Q: The target is PTS fructose transporter subunit IIA from Gammaproteobacteria: MAVNLLLVTHGRIGAEILDSARATFGGELPMLCNSVPISHDCEPDTVIAEIQRLVDALADNTELLILTDLYGATPCNITHHYAHHAKINIIAGVNLPMVIRLLNYSHASTDELINKAISGGREGILVV

The starting minibinder is: GPEEKAERLRKNKAMVRKARKMAKDLLKLYEENGLDPDAIKAMKALIKALKAKIDDDELTDKEAKEAADATGKLLEPLLFQYLAWKYQ

Backbone model:
């Protein structure tokens, strides 16, 4: 069972996280990753259509892990359209440590990846 | 059956090969930039150990998972160290 990543965030937050991760992994990520930016004036139905295209393109035996930036904000609320989809899991509060950990454990099951995302994101928040 | 056993072994080896590729890619970045020699030594040792697992025709699901997990554990701090160096 493979897992693809989709970052749905305000502006280019998701795209910039993926660009940074690509620099670490030699340019080619060990998971299929996409980002969908949400502009302040973007129509939700247009964004849903783009996400739906990615969902429709899922290979057999592949699941999608959607990462959003802020719970209760527009990106997370739009992705709640998929909250009951059998192949889709949604996590809010994405950061670079979360994404790096997910990529670094790309061999893991969906349930393990969800736990890695949560622990990775939280453990990446430090007082320095 | 024999076909199911062969497919399972192929998937287990593929998992370890993916882990080995990740380690080799990061090693290349470290070597190209003259970074921490202890990290380089650790990644080289890991890459050799992963090769031995890939060549093991008795490689189990558990062993493949453990090798991939151990790779992630070793590489994670080195990935962050590389990013910190690159974007100083």
């Amino acid at each position: 069972m493979a897992v693809n990543l989709l970052l749905v965030t305000h502006g280019r937050i998701g795209a910039e996280i993926l660009d940074s991760a690509r620099a670490t992994f030699g340019g080619e990520l060990p998971m299929l990753c996409n980002s969908v930016p949400i502009s302040h004036d973007c129509e939700p139905d247009t964004v849903i259509a783009e996400i739906q295209r990615l969902v429709d393109a899922l290979a057999d035996n592949t699941e999608l892990l959607i990462l959003t930036d802020l719970y209760g904000a527009t990106p997370c609320n739009i992705t709640h359209h998929y909250a009951h989809h059998a192949k889709i899991n949604i996590i809010a509060g994405v950061n670079l440590p979360m994404v790096i950990r997910l990529l670094n454990y790309s061999h893991a099951s969906t349930d393990e990846l969800i736990n890695k995302a949560i622990s990775g994101g939280r453990e990446g928040i430090l007082v320095v | 059956g024999p076909e199911e056993k062969a497919e399972r072994l192929r998937k287990n080896k593929a998992m370890v090969r993916k882990a080995r590729k990740m380690a080799k890619d990061l090693l290349k970045l470290y070597e190209e930039n003259g970074l921490d020699p202890d990290a380089i030594k650790a990644m080289k040792a890991l890459i050799k150990a992963l090769k031995a697992k890939i060549d093991d025709d008795e490689l189990t699901d558990k062993e493949a998972k453990e090798a991939a997990d151990a790779t992630g554990k070793l590489l994670e701090p080195l990935l962050f160290q590389y990013l910190a160096w690159k974007y100083q």

A: Every structure and outcome here comes from computational prediction, not from measurement.

Q: Can the M15L/G72K variant out-bind the starting design, our first baseline?

A: No, it is predicted to fall far short. In the baseline, binder Met15 rests against target His107, and binder Gly72 makes a backbone hydrogen bond to target Asn104. The variant has no reliable placement on the target. Lysine may crowd the close approach that glycine allows, but either edit could be responsible.

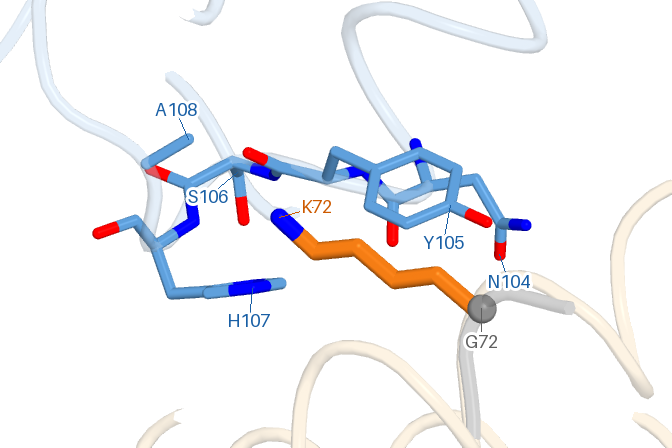
G72K overlaid on the baseline pose near target Asn104 and His107, with the old side chain gray, the new one orange and target residues blue. These views use one predicted model apiece and draw its polar contacts as dashes; the description keeps to bonds found in a majority of the models.

Q: Will the target be bound less tightly after Y87L?

A: Yes, less tightly, the prediction says. Tyr87, on the binder's third helix, only grazes target Ala23, and leucine makes no lasting contact. Binder Leu29 also loses its contact with target Thr24, so the cost may be partly indirect.

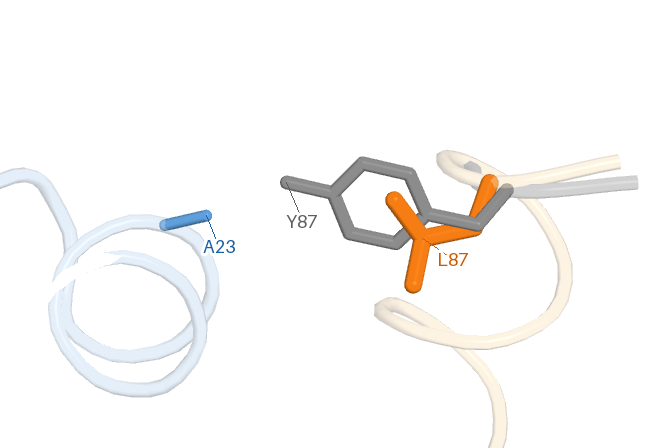
Y87L beside target Ala23.

Q: Would you expect D25L to destabilise the complex?

A: Yes, it is predicted to be destabilised. On the binder's first helix, Asp25 just brushes target Phe25, and so does leucine. The added hydrophobic surface apparently finds little to bury itself against.

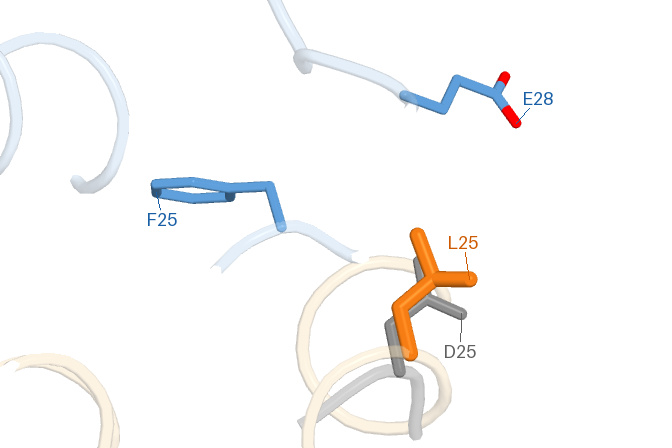
D25L with target Phe25 and Glu28.

Q: What's the verdict on K86D?

A: Unfavourable, with much weaker predicted binding. Binder Lys86 lies against target Ala23, whereas the variant finds no convincing fit. Aspartate reverses the charge and lacks lysine's long hydrocarbon stem, which plausibly suits alanine's methyl group.

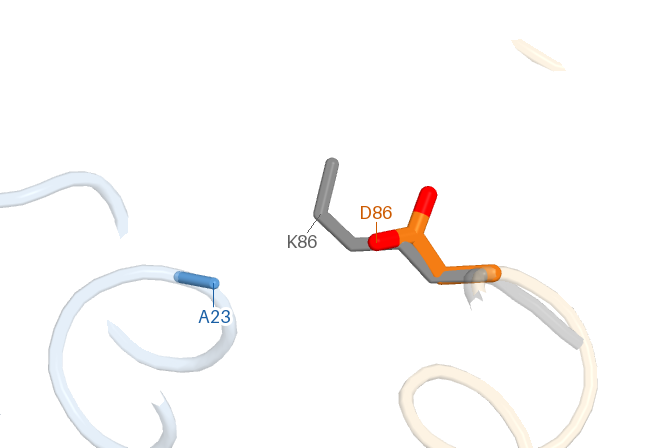
K86D overlaid on the baseline pose beside target Ala23.

Q: Can K73L/E76A out-bind the baseline?

A: No, it is predicted to bind far more weakly. Binder Lys73 makes a backbone hydrogen bond to target Tyr105, and binder Glu76 forms a salt bridge with target Arg101. The variant's position is uncertain. Alanine cannot keep that bridge, a plausible cause, though the edits are not separated.

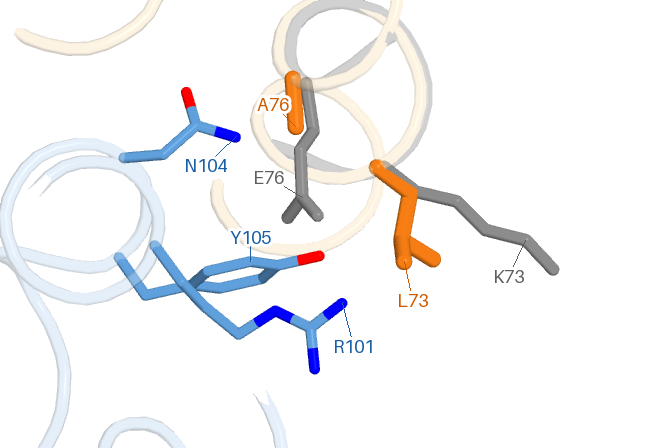
K73L/E76A overlaid on the baseline pose with target Arg101, Asn104 and Tyr105.

Q: Will the target be held less tightly after E76R?

A: Yes, far less tightly in the prediction, with no dependable docking. The edit swaps the acidic partner of target Arg101 for another positive charge, probably turning attraction into repulsion.

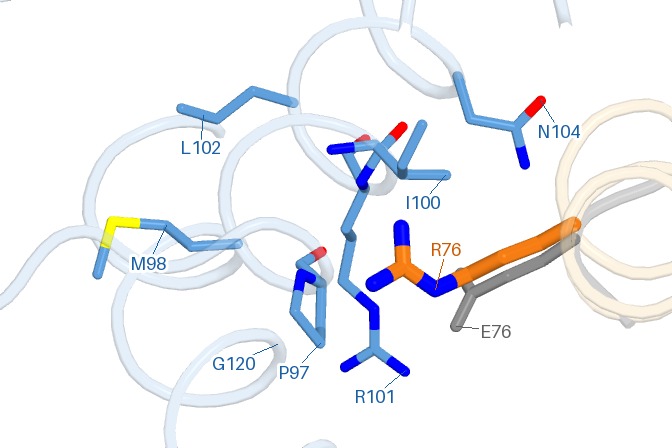
E76R overlaid on the baseline pose near target Pro97, Ile100, Arg101 and Asn104.

Q: Would you expect L75K to destabilise the complex?

A: No, predicted stability stays about the same. Binder Leu75 hardly reaches target Asn104, while lysine hydrogen-bonds to it. Binder Leu29 loses its contact with target Thr24, perhaps offsetting the gain. The baseline keeps leucine.

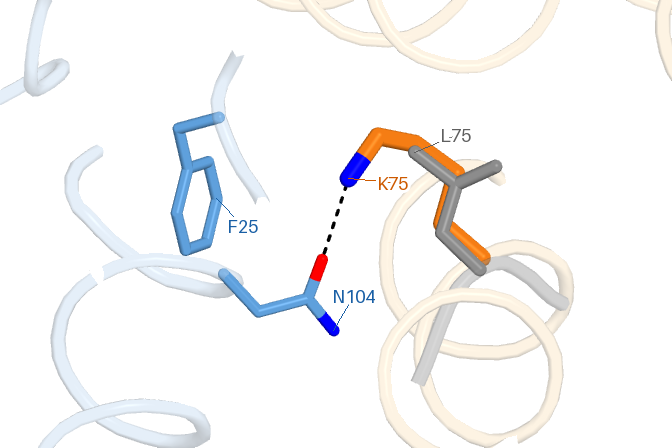
L75K with target Phe25 and Asn104.

Q: What's the verdict on L26F?

A: Unfavourable, with weaker modelled binding. Binder Leu26 only skims target Thr24, and phenylalanine does no more. The backbone hydrogen bond from binder Gly72 to target Asn104 disappears, suggesting that the larger ring shifts how the helices sit.

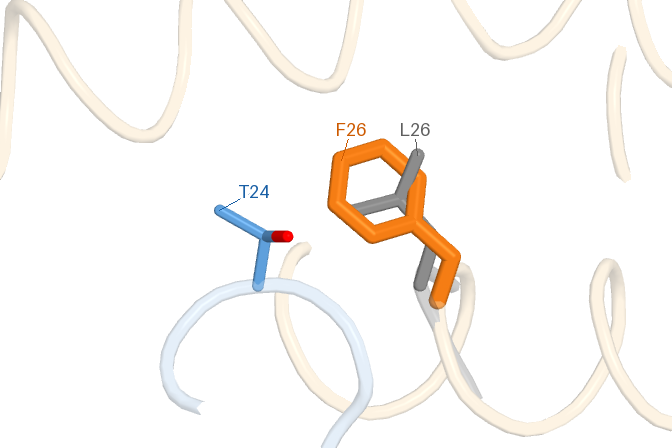
L26F beside target Thr24.

Q: Can K18L/A68Y out-bind the baseline?

A: No, it falls far short in the prediction, and its placement is unresolved. Binder Lys18 leans on target Pro30 and hydrogen-bonds to that residue's backbone and to target Ser106. Binder Ala68 sits against target His107. Leucine's side chain cannot make those bonds, and tyrosine may be too bulky, so either could explain the loss.

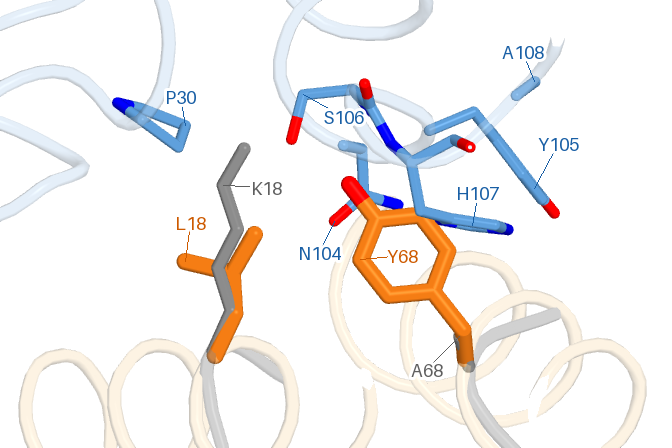
K18L/A68Y overlaid on the baseline pose near target Pro30, Ser106 and His107.

Q: Will the target be bound less tightly after D25N?

A: No, it is predicted to be bound more tightly, and this becomes the baseline. Asparagine, like aspartate, only brushes target Phe25, but binder Leu79 gains a backbone hydrogen bond to target Thr24. Since leucine does worse here, the benefit may come from dropping the charge while staying polar.

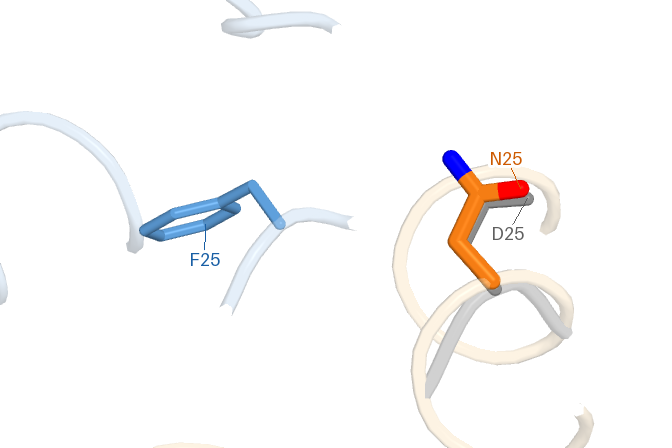
D25N beside target Phe25.

Q: Would you expect K18R to destabilise the complex?

A: Yes, the modelled complex is less stable. Arginine keeps the hydrogen bonds to the target's Pro30 backbone and Ser106 but no longer nestles against Pro30. Target Thr24 also loses its contact with binder Leu29 and its hydrogen bond with binder Leu79. Lysine's shape seems to matter beyond its charge.

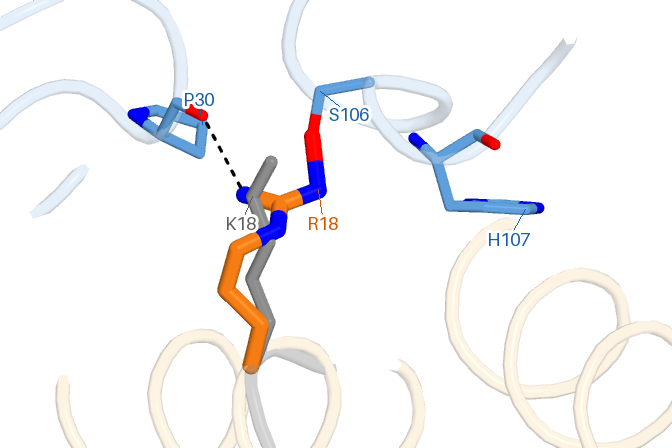
K18R with target Pro30, Ser106 and His107.

Q: What's the verdict on M15F?

A: Strongly unfavourable for predicted binding. Binder Met15 fits against target His107, but with phenylalanine no trustworthy arrangement emerges. A rigid ring may not fit where flexible methionine does.

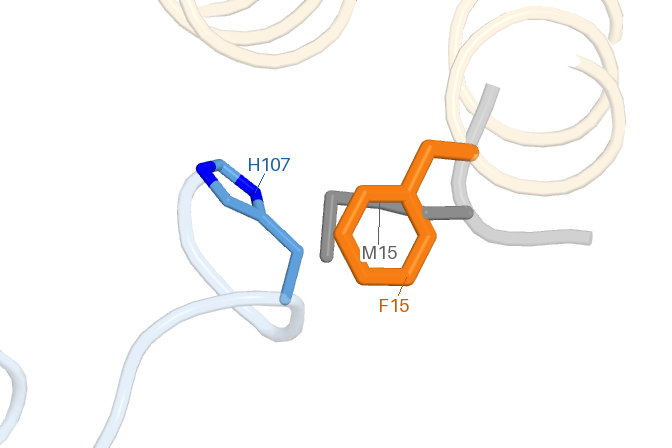
M15F beside target His107.

Q: Can L26F/A68L out-bind the baseline?

A: No, computed binding is far weaker, with no settled placement. Binder Leu26 is at the fringe near target Thr24, while binder Ala68 meets target His107. L26F alone does less harm on the earlier baseline, which hints that leucine at 68 crowds the histidine, without isolating it.

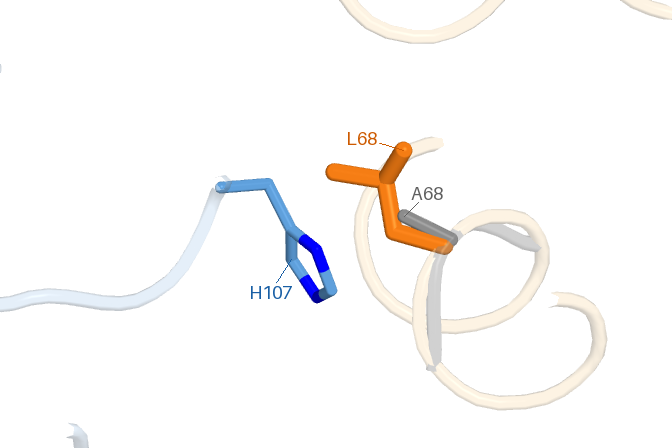
A68L overlaid on the baseline pose beside target His107.

Q: Will the target be held less tightly after K86L?

A: Yes, a looser hold is predicted. Leucine scarcely reaches target Ala23, where lysine makes good contact, and target Thr24 loses its contact with binder Leu29 and its hydrogen bond with binder Leu79. Together with K86D, this suggests that lysine's reach or positive charge matters.

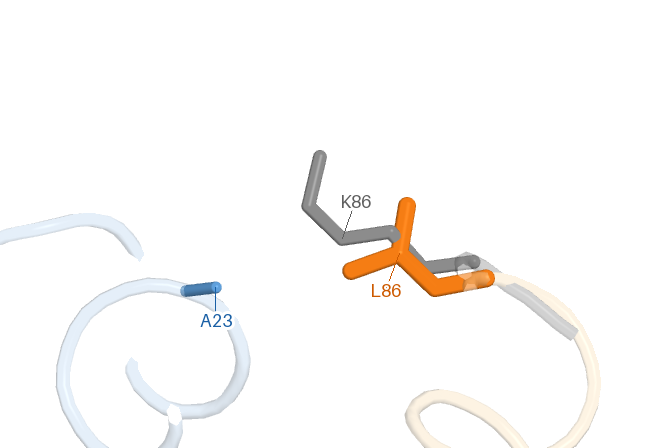
K86L beside target Ala23.

Q: Would you expect A68M/E76L to destabilise the complex?

A: Yes, severely, according to the prediction, which yields no reliable complex. Methionine adds bulk beside target His107, and leucine cannot form the salt bridge with target Arg101. Either or both may be responsible.

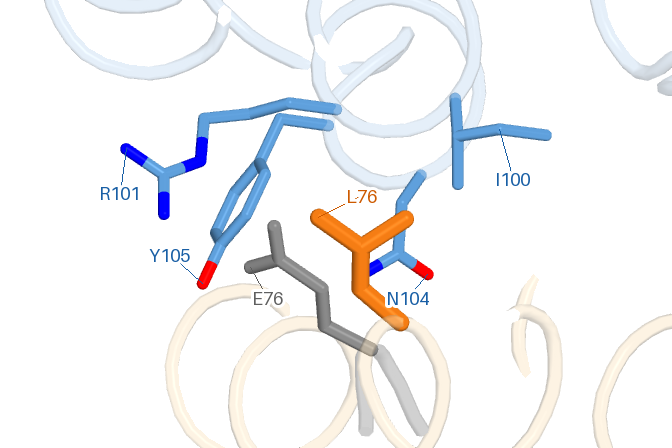
E76L overlaid on the baseline pose with target Ile100, Arg101, Asn104 and Tyr105.

Q: What's the verdict on A68N?

A: Unfavourable, with far weaker predicted binding and no clear docking position. This trial isolates binder Ala68. Its methyl group probably fills a tight space against target His107, consistent with the poor results of the paired edits that put tyrosine, leucine or methionine there.

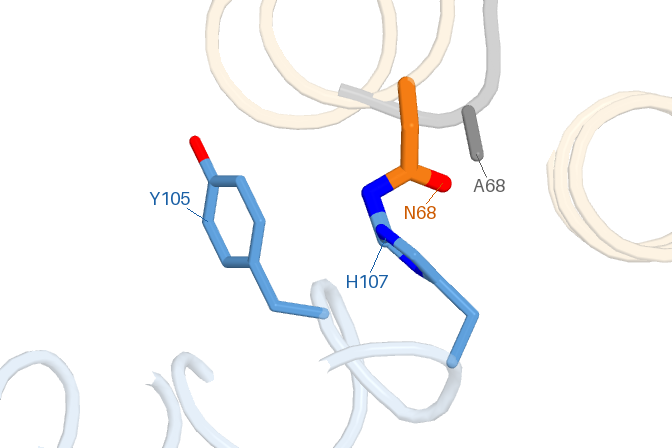
A68N overlaid on the baseline pose with target Tyr105 and His107.

Q: Can N25E out-bind the baseline?

A: No, it is predicted to fall short. Glutamate grazes target Gly26 as well as Phe25, but the backbone hydrogen bond between binder Leu79 and target Thr24 is lost. That supports a preference for a neutral polar residue at binder position 25.

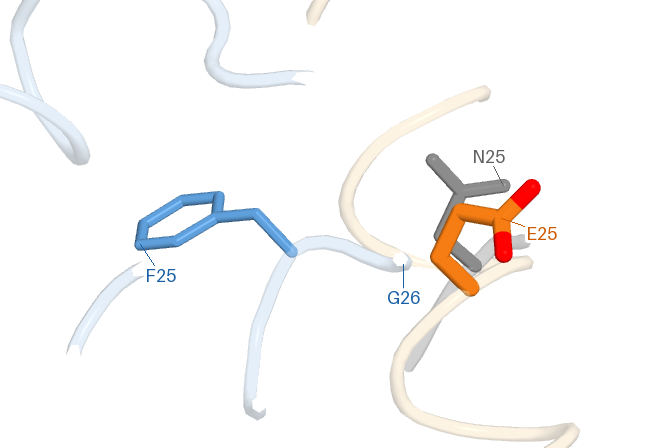
N25E with target Phe25 and Gly26.

Q: Will the target be bound less tightly after E63Q/L79N?

A: No, far more tightly in the prediction, and both edits join the baseline. Binder position 63 has no steady target contact before or after. Binder Leu79 lies against the target's Thr24, Phe25, Ile100 and Asn104. Asparagine stays against the first three and keeps the backbone bond to Thr24, while adding hydrogen bonds to Thr24's backbone and side chain and to Asn104.

Elsewhere, binder Leu29, Asp69 and Glu76 gain close contact with target Gly26, Tyr105 and Arg101 respectively, while binder Gly72 loses its bond to target Asn104. The new amide plausibly satisfies polar groups that leucine merely covers, but a contribution from E63Q cannot be excluded.

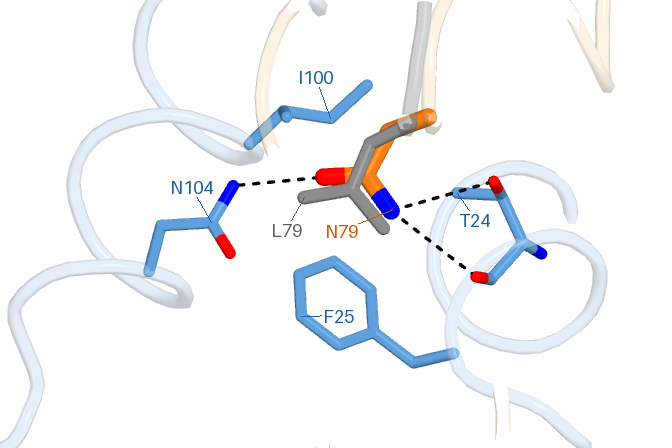
L79N with target Thr24, Phe25, Ile100 and Asn104.

Q: Which design is best overall?

A: The one carrying D25N/E63Q/L79N, predicted to bind far better than the start: GPEEKAERLRKNKAMVRKARKMAKNLLKLYEENGLDPDAIKAMKALIKALKAKIDDDELTDKQAKEAADATGKLLEPLNFQYLAWKYQ

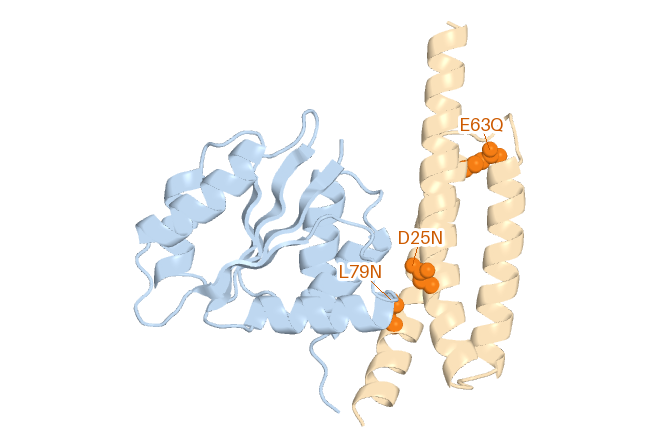
The whole final complex, with the target pale blue, the binder pale orange and side chains that differ from the start as orange spheres.

Q: What does this target want from a binder?

A: On the binder's third helix, the predictions favour small Ala68 against target His107, acidic Glu76 opposite target Arg101, and long Lys86 over target Ala23. They also favour binder Asn79 linking target Thr24 and Asn104, though it appears only together with Gln63. Binder Phe80 covers target Pro97 and Ile100, and binder Lys65 pairs with target Glu112, but neither is tested by an edit.

On the binder's first helix, they favour flexible Met15 against target His107, Lys18 at target Pro30 and Ser106, and neutral, polar Asn25 at the edge. They disfavour phenylalanine at binder positions 15 or 26, arginine at 18 or 76, larger residues at 68, acids or leucine at 25 or 86, and leucine in place of Tyr87. Overall, snug shapes and matched polar groups fare better in these predictions than added hydrophobic bulk.